Reading an antibody interface on V-type ATP synthase subunit F

The starting design is an antibody Fv that sits against a largely helical surface of V-type ATP synthase subunit F from a Thermoprotei archaeon. Structures and outcomes here all come from computer predictions, and none is measured.

Target: MTIVAIGSDISIESLKILGARVLLVKDIENKDELAQIYSTILDSRAVIIEEELYKVVSNDLENILSTMSRPPLLIVVPNFKKPETDRLKELHERISLAIGVKLKWSK

Starting design: VH: EVQLQESGPGLVQPSQSLSITCTVSGFTHKNYASHWVRQSPGKGLEWLGVIYAQGFTIYNAAFISRLSISKDNSKSQVFFKMNSLQTNDTAIYFCVRKEGNHIDKAYWGQGTLVTVSA VL: DVLMTQTPLSLPVSLGDQASISCRSSQTLLNYKGENILEWYLQKPGQSPKLLIYKASNRASGVPDRFSGSGSGTDFTLKISRVEAADLGVYYCFQLVAFPRTFGGGTKLEIK

A model of the two together, with the target as the first chain:
Amino acid sequence: MTIVAIGSDISIESLKILGARVLLVKDIENKDELAQIYSTILDSRAVIIEEELYKVVSNDLENILSTMSRPPLLIVVPNFKKPETDRLKELHERISLAIGVKLKWSK
Amino acid sequence: EVQLQESGPGLVQPSQSLSITCTVSGFTHKNYASHWVRQSPGKGLEWLGVIYAQGFTIYNAAFISRLSISKDNSKSQVFFKMNSLQTNDTAIYFCVRKEGNHIDKAYWGQGTLVTVSA
Amino acid sequence: DVLMTQTPLSLPVSLGDQASISCRSSQTLLNYKGENILEWYLQKPGQSPKLLIYKASNRASGVPDRFSGSGSGTDFTLKISRVEAADLGVYYCFQLVAFPRTFGGGTKLEIK
Repeated sequence: MTIVAIGSDISIESLKILGARVLLVKDIENKDELAQIYSTILDSRAVIIEEELYKVVSNDLENILSTMSRPPLLIVVPNFKKPETDRLKELHERISLAIGVKLKWSK
Repeated sequence: EVQLQESGPGLVQPSQSLSITCTVSGFTHKNYASHWVRQSPGKGLEWLGVIYAQGFTIYNAAFISRLSISKDNSKSQVFFKMNSLQTNDTAIYFCVRKEGNHIDKAYWGQGTLVTVSA
Repeated sequence: DVLMTQTPLSLPVSLGDQASISCRSSQTLLNYKGENILEWYLQKPGQSPKLLIYKASNRASGVPDRFSGSGSGTDFTLKISRVEAADLGVYYCFQLVAFPRTFGGGTKLEIK
């Protein structure tokens, strides 16, 4: 229940099937939405985040995470602009490929 | 040469707000953290909060209800605001800048004394 | 909050003596990479604190090699091999592993 998916497209909602809580970001330039992204990441055990959103937050986030005893596992995935069925399949495949690398990073 | 300079009000009456400006010069690194720390005889050194280069803030929970930290990159300034001051908020207030992932460099301002007195 | 306990509170010395200052934390200061995210500061009278040691054992730029830091996890020590007049003041440990960041209560290094 501490897994969170953060994305800008409605297709990220499909990750609720995996038990993830979803944060849908409407305006990456909005200060309140940015603050919510940071706080959500810092309060979670594992986070799946769209690459374009990650680029915006990564500098401050890396500065914070580098000091932590137990930082969240962070899995960066590309956003999807494909039909719904293709998006779900592609997202599941990318998460599967990323888990090993991100689990070792988190160690 | 990196220099930080705090500018504050000196004397504040109880229940009023405190505003302090930290002006940073000579700092060219794009990644950083700007911390606020105060020092008082009763409580020693207390960390109050931090603002990072992209604007994310983290506050000490003991102060979060009355504390706001912000910045203006175009003026190279960091702002500290604390509401509802009481006499036990009397302290020297410092701004502190640390370079991003290079934790071996910390730059402190000279501190500004804030006295809260009726 | 992580409690940082320094001992002694006051450490009287003669110039040239070796000095040893202890800092104990209520939880581990190791980050996920196995680094101790602990700093030591010296505050001389009328001045702002100045960084001496970062990551428990690394001297900051310009800090003499008579200063050394050691320890890991929850127990840390700062040693000064030969105390000089410029070393007098209050020493603080500071953790950056957890929020809020917290300081120790300080150790005053002073002349007997």

Numbering is sequential along each chain. In CDR-H2, heavy-chain Y52 lies against target D60, N63 and I64, Q54 hydrogen-bonds to target Y38, and F56 rests on target Y38, L42 and I64. The neighbouring binder backbone hydrogen-bonds to target D60. Light-chain CDR-L1 and CDR-L3 cover the target from I64 to P71, where a helix gives way to a loop. Each candidate is built on and compared with the best design so far, called the template.

Problem: Are light-chain I37->N and F99->Y likely to hurt the interaction with the target?

Solution: Yes, they are predicted to hurt it. Binder position 37 still meets target T67, but position 99 only grazes target I64, which phenylalanine rested against. Light-chain R101 gains a hydrogen bond to target T67, while light-chain L30 loses one to target S69. Both changes add polarity, which may suit these carbon-rich contacts poorly.

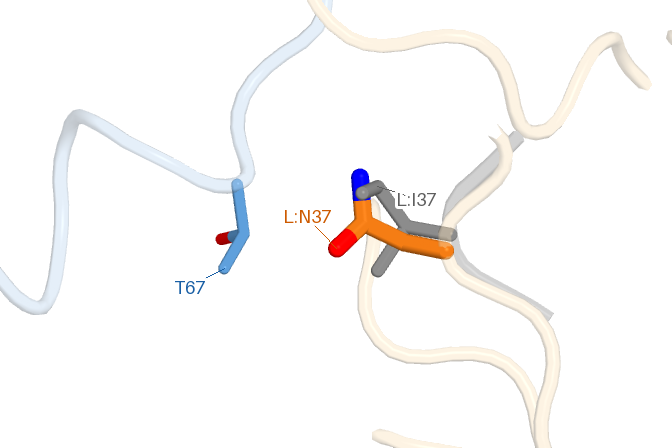
Light-chain I37->N beside target T67, with the old side chain gray, the new one orange and target residues blue. Only one of the repeated predictions is pictured each time, with dashes for its possible hydrogen bonds; some don't hold up in repeat predictions, and the text doesn't count them.

Problem: Assume heavy-chain F56->I and light-chain Y32->S are introduced. Is binding predicted to drop?

Solution: No, it is predicted to stay about level, and the template stands. The isoleucine gives up target L42 but reaches V57, D60 and L61. The serine loses target S66 yet keeps the backbone hydrogen bond to target M68, which needs no particular side chain. Gains and losses may cancel.

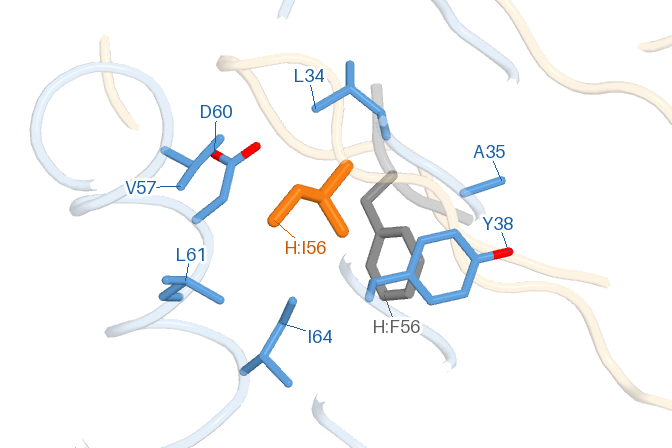
Heavy-chain F56->I among target Y38, V57, D60, L61 and I64.

Problem: Would you expect heavy-chain I58->V and light-chain N31->L to loosen the hold on the target?

Solution: Yes, the predicted hold loosens greatly, and the antibody cannot be placed reliably. Heavy-chain I58 only brushes target I64, whereas light-chain N31 hydrogen-bonds to the backbone of target S66. Leucine's side chain cannot make that bond, a plausible but unproven cause.

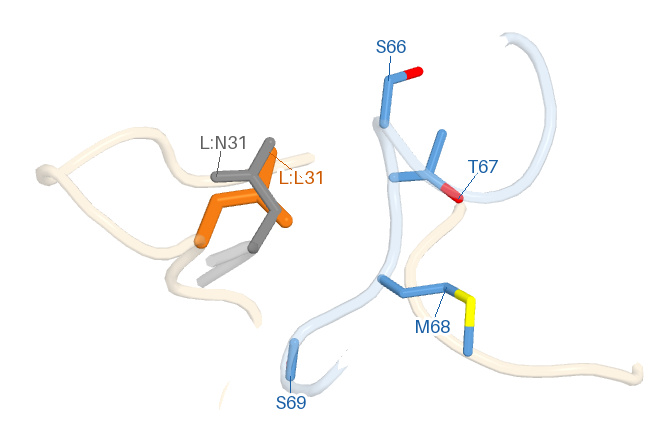
Light-chain N31->L, overlaid on the template's pose, near target S66 and T67.

Problem: Are heavy-chain G100->T and light-chain L96->S likely to hurt the interaction?

Solution: Yes, they likely hurt it. The threonine, in CDR-H3, adds packing against target N63, and the serine retains the backbone hydrogen bond to target T67. These contacts do not explain the decline.

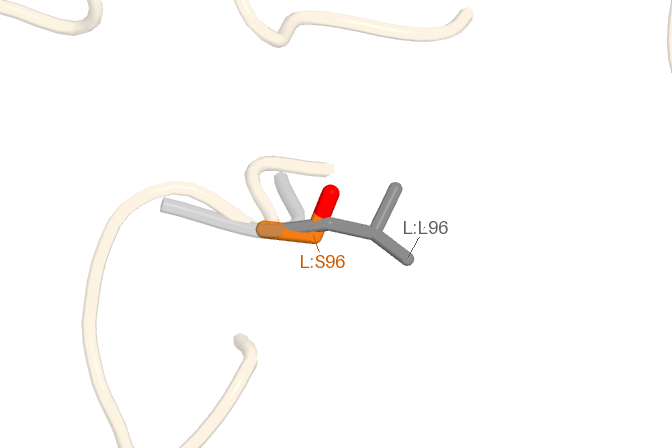
Light-chain L96->S, with no target residue close enough to draw.

Problem: With heavy-chain S34->D and F56->Y, is binding predicted to drop?

Solution: No, it is predicted to rise, and this candidate becomes the template. Tyrosine keeps the ring's contacts with target Y38, L42 and I64 and extends to A35, although heavy-chain Q54 and G55 lose hydrogen bonds to target D60. The longer reach may help, but an indirect effect of heavy-chain D34, which makes no consistent target contact, remains possible.

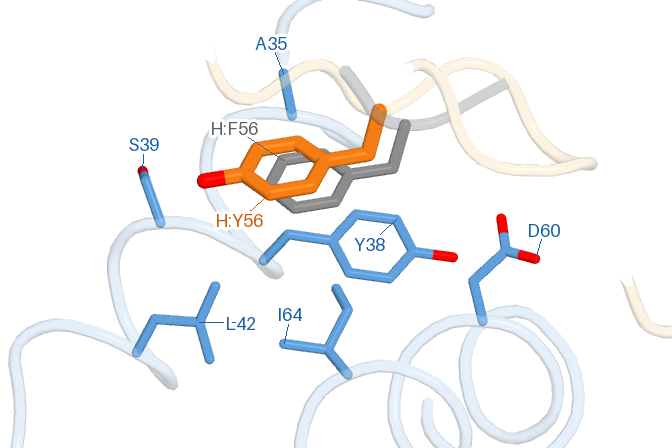
Heavy-chain F56->Y beside target A35, Y38, L42 and I64.

Problem: Would you expect light-chain L96->I and R101->Y to loosen the hold?

Solution: Yes, it loosens in the prediction. Isoleucine keeps the backbone bond to target T67 and adds packing there, while tyrosine, like arginine, only skims that residue. The contacts leave the loss unexplained.

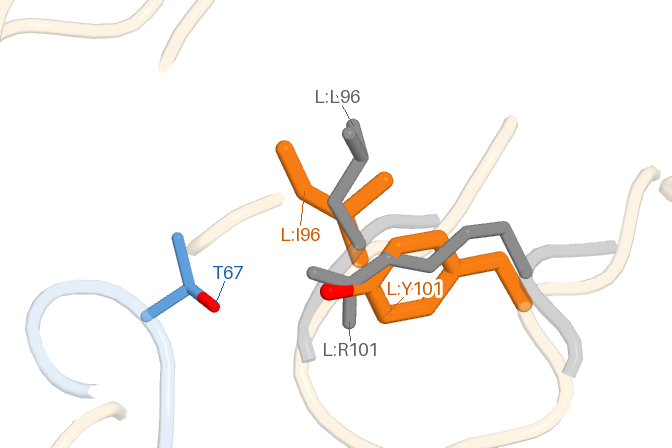
Light-chain L96->I and R101->Y near target T67.

Problem: Are heavy-chain K30->T and N101->Y likely to hurt the interaction?

Solution: No, it probably stays the same, so neither is kept. Binder position 30 bonds to target N59 through its backbone with either side chain. The tyrosine brushes target E62 as well as N63 and S66, apparently too lightly to matter.

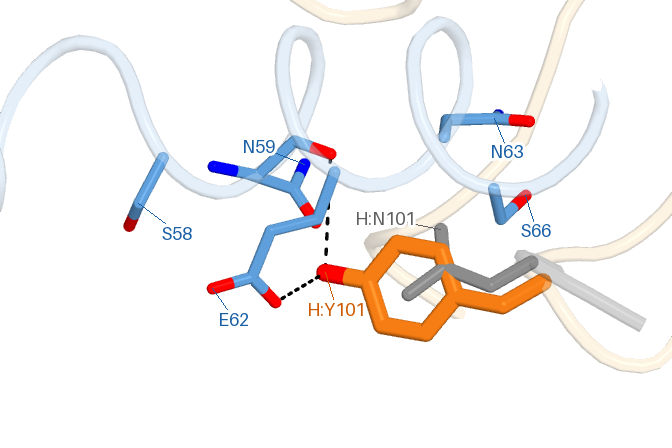
Heavy-chain N101->Y near target E62, N63 and S66.

Problem: Assume heavy-chain Y56->F and light-chain Y32->G are introduced. Is binding predicted to drop?

Solution: Yes, a drop is predicted. Phenylalanine no longer reaches target A35, and glycine keeps the backbone bond to target M68 but has no side chain to lay against S66 and P71. New hydrogen bonds to target N59 and D60 seem not to repay the lost packing.

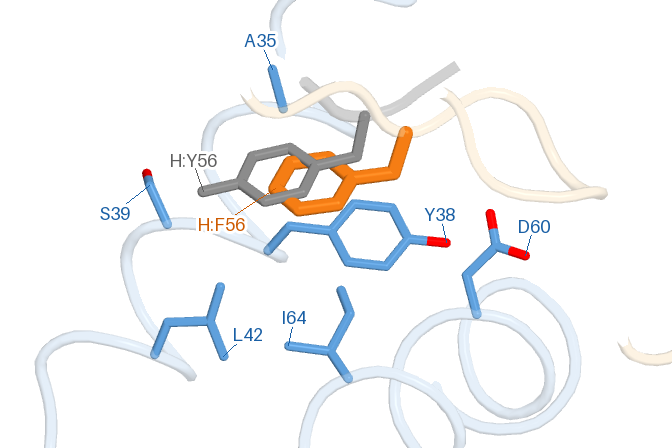
Heavy-chain Y56->F beside target A35, Y38, L42 and I64.

Problem: Would you expect heavy-chain Y52->R and Y56->F to loosen the hold?

Solution: Yes, the modelled hold loosens sharply, and no dependable arrangement of the complex emerges. Phenylalanine serves at position 56 in the starting design, so suspicion falls on the arginine. Though its charge could complement target D60, a flexible chain may poorly replace a ring spanning target D60, N63 and I64.

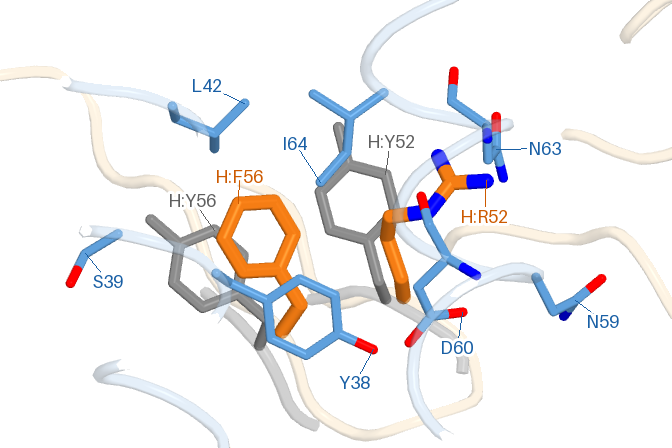
Heavy-chain Y56->F and Y52->R, overlaid on the template's pose, near target Y38, L42, D60, N63 and I64.

Problem: Are heavy-chain Y32->N and Q54->M likely to hurt the interaction?

Solution: No, it should stay much the same, and the template is retained. Position 32 loses a backbone hydrogen bond to target N63. Methionine reproduces glutamine's packing and backbone bond at target D60, suggesting that the side-chain amide is dispensable.

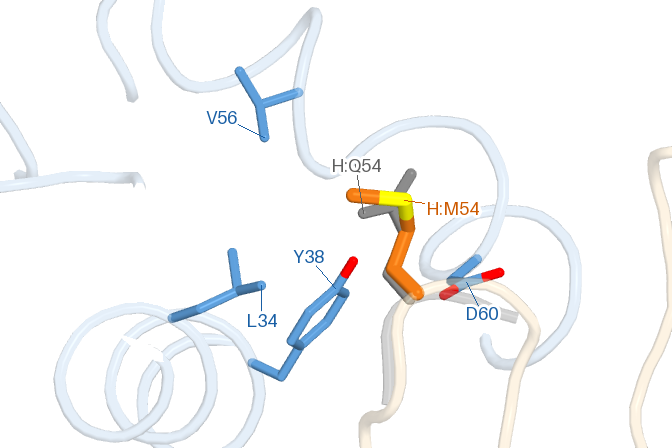
Heavy-chain Q54->M among target L34, Y38, V56 and D60.

Problem: With heavy-chain Y52->I and light-chain Y32->V, is binding predicted to drop?

Solution: Yes, it is predicted to drop steeply. Isoleucine loses target N63, valine loses target S66, and heavy-chain positions 53 and 54 lose their backbone bonds to target D60, despite some new contacts nearby. Since an earlier candidate tolerates serine at light-chain 32, the missing heavy-chain ring is the likelier cause.

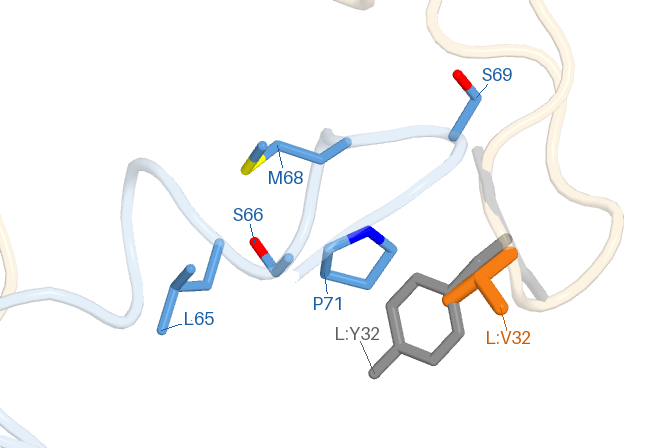
Light-chain Y32->V near target S66, M68 and P71.

Problem: Would you expect light-chain L30->Y and R101->S to loosen the hold?

Solution: Yes, it is expected to loosen. Position 30 still only grazes target S69, and serine gives up arginine's faint contact with target T67. Heavy-chain hydrogen bonds to target D60 return, so the contacts offer little explanation.

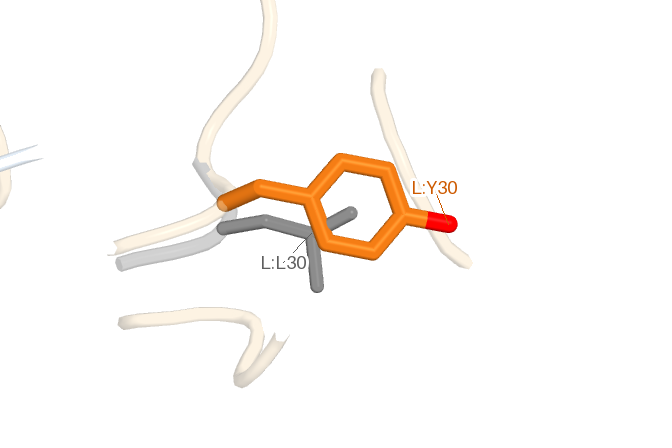
Light-chain L30->Y, with no target residue near enough to show.

Problem: Are heavy-chain Q54->L and light-chain V97->T likely to hurt the interaction?

Solution: No, they should actually help, and both enter the template. Leucine preserves the contacts with target D60 and adds packing against target V56, while threonine trades packing on target S69 for light touches along T67 to S69. A branched nonpolar side chain may fit beside the target's valine better than glutamine or methionine does, though its share of the gain is not isolated.

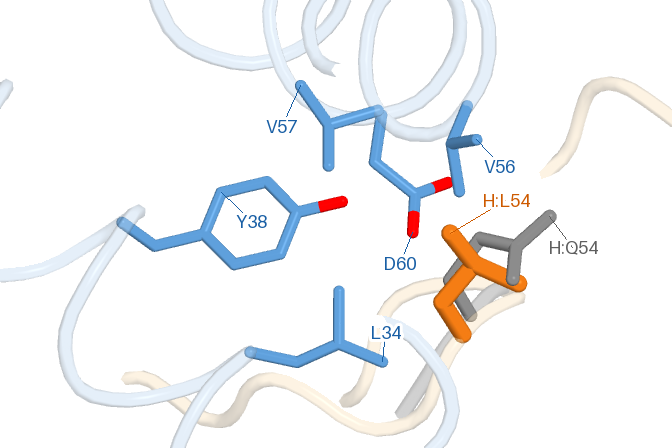
Heavy-chain Q54->L among target L34, Y38, V56, V57 and D60.

Problem: Assume heavy-chain Y32->T and light-chain L96->V are introduced. Is binding predicted to drop?

Solution: Yes, it is predicted to fall. Threonine still brushes target D60 and N63, and valine keeps the backbone bond to target T67. The contacts show no cause, but every candidate replacing light-chain L96 so far fares worse, hinting that leucine supports the loop's shape.

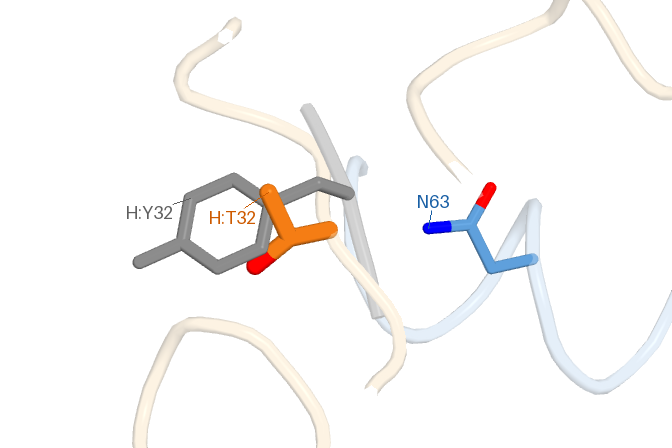
Heavy-chain Y32->T near target N63.

Problem: Would you expect heavy-chain T57->P and light-chain I37->F to loosen the hold?

Solution: No, they are predicted to tighten it, and both join the template. Phenylalanine covers target S66 as well as T67. Proline makes no lasting target contact but may stiffen CDR-H2, where heavy-chain L54 now reaches target V57. Either could outweigh the loss of heavy-chain Y56's contact with target I64 and of light-chain R101's bond to target T67.

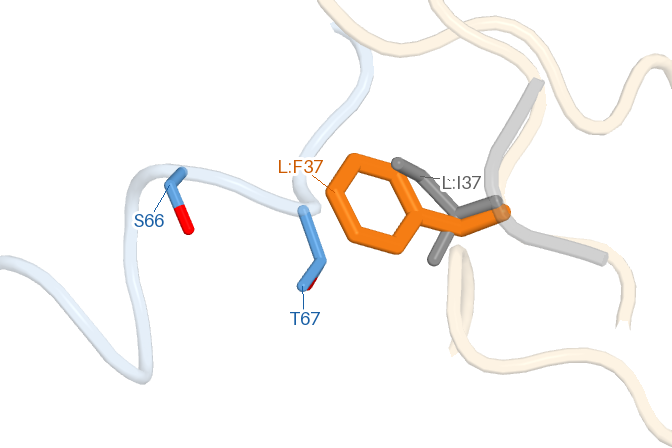
Light-chain I37->F beside target S66 and T67.

Problem: Are heavy-chain Y32->N and Y56->K likely to hurt the interaction?

Solution: Yes, they likely hurt it badly. Lysine keeps target Y38 but loses A35 and L42, and heavy-chain L54 slips off target L34 and V56. Asparagine at 32 is tolerated in an earlier candidate, so the probable culprit is a charge in this hydrophobic patch.

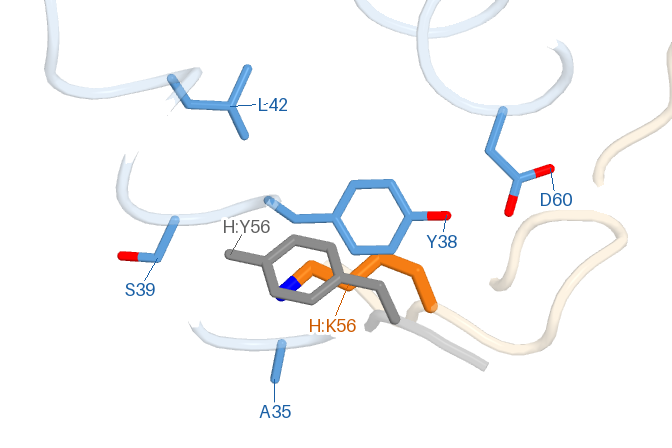
Heavy-chain Y56->K near target A35, Y38 and L42.

Problem: With heavy-chain N31->E and light-chain T97->N, is binding predicted to drop?

Solution: Yes, the predicted drop is large, and the antibody's position becomes uncertain. In the template, heavy-chain N31 rests against target N59, and light-chain T97 skims target T67 to S69. Glutamate might be repelled by nearby target D60, but there are no trustworthy new contacts to confirm this.

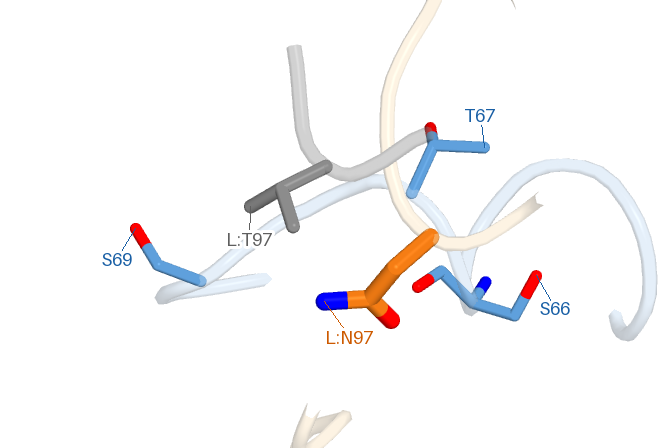
Light-chain T97->N near target S66, T67 and S69.

Problem: Would you expect heavy-chain Y56->I and light-chain R101->Q to loosen the hold?

Solution: Yes, the computed hold loosens. Isoleucine exchanges target L42 for L34, and glutamine loses the slight contact with target T67. Isoleucine at 56 appears earlier in a level candidate, whereas every replacement of light-chain R101 accompanies a decline, so the arginine may matter more than its contacts suggest.

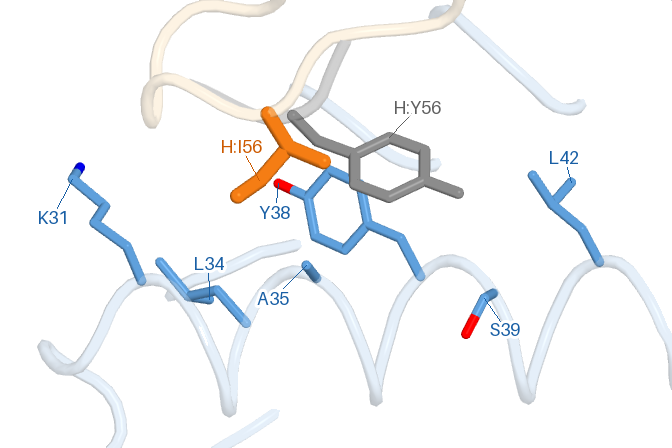
Heavy-chain Y56->I among target L34, A35, Y38 and L42.

The best design carries heavy-chain S34->D, Q54->L, F56->Y and T57->P with light-chain I37->F and V97->T. It is predicted to bind far better than the start, with a confidently modelled interface.

Final design: VH: EVQLQESGPGLVQPSQSLSITCTVSGFTHKNYADHWVRQSPGKGLEWLGVIYALGYPIYNAAFISRLSISKDNSKSQVFFKMNSLQTNDTAIYFCVRKEGNHIDKAYWGQGTLVTVSA VL: DVLMTQTPLSLPVSLGDQASISCRSSQTLLNYKGENFLEWYLQKPGQSPKLLIYKASNRASGVPDRFSGSGSGTDFTLKISRVEAADLGVYYCFQLTAFPRTFGGGTKLEIK

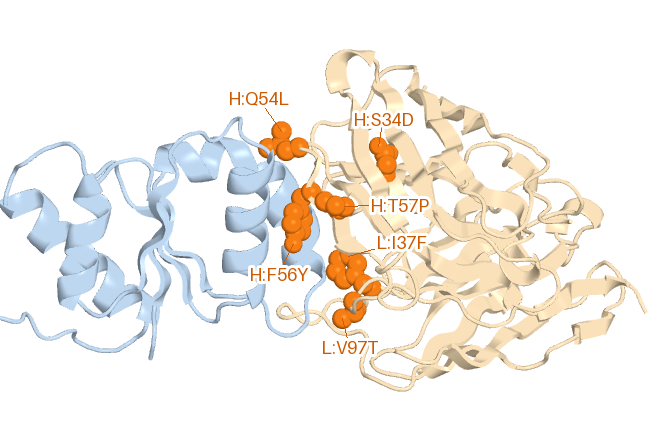
The final complex, with the target pale blue, the binder pale orange and side chains that differ from the start as orange spheres.

For this target, the predictions favor tyrosine at heavy-chain 52 across target D60, N63 and I64, leucine at heavy-chain 54 against target L34, V56 and V57, and tyrosine at heavy-chain 56 over target A35, Y38 and L42, with the CDR-H2 backbone bonded to target D60. Around target S66 to P71, they favor a hydrogen-bonding asparagine at light-chain 31, aromatic rings at light-chain 32 and 37, and backbone bonds to target T67 and M68.

They argue against positive charge at heavy-chain 52 or 56, negative charge at heavy-chain 31, and replacing light-chain N31, L96 or R101, even though the last two show little side-chain contact. Because changes come in pairs, each preference is an inference.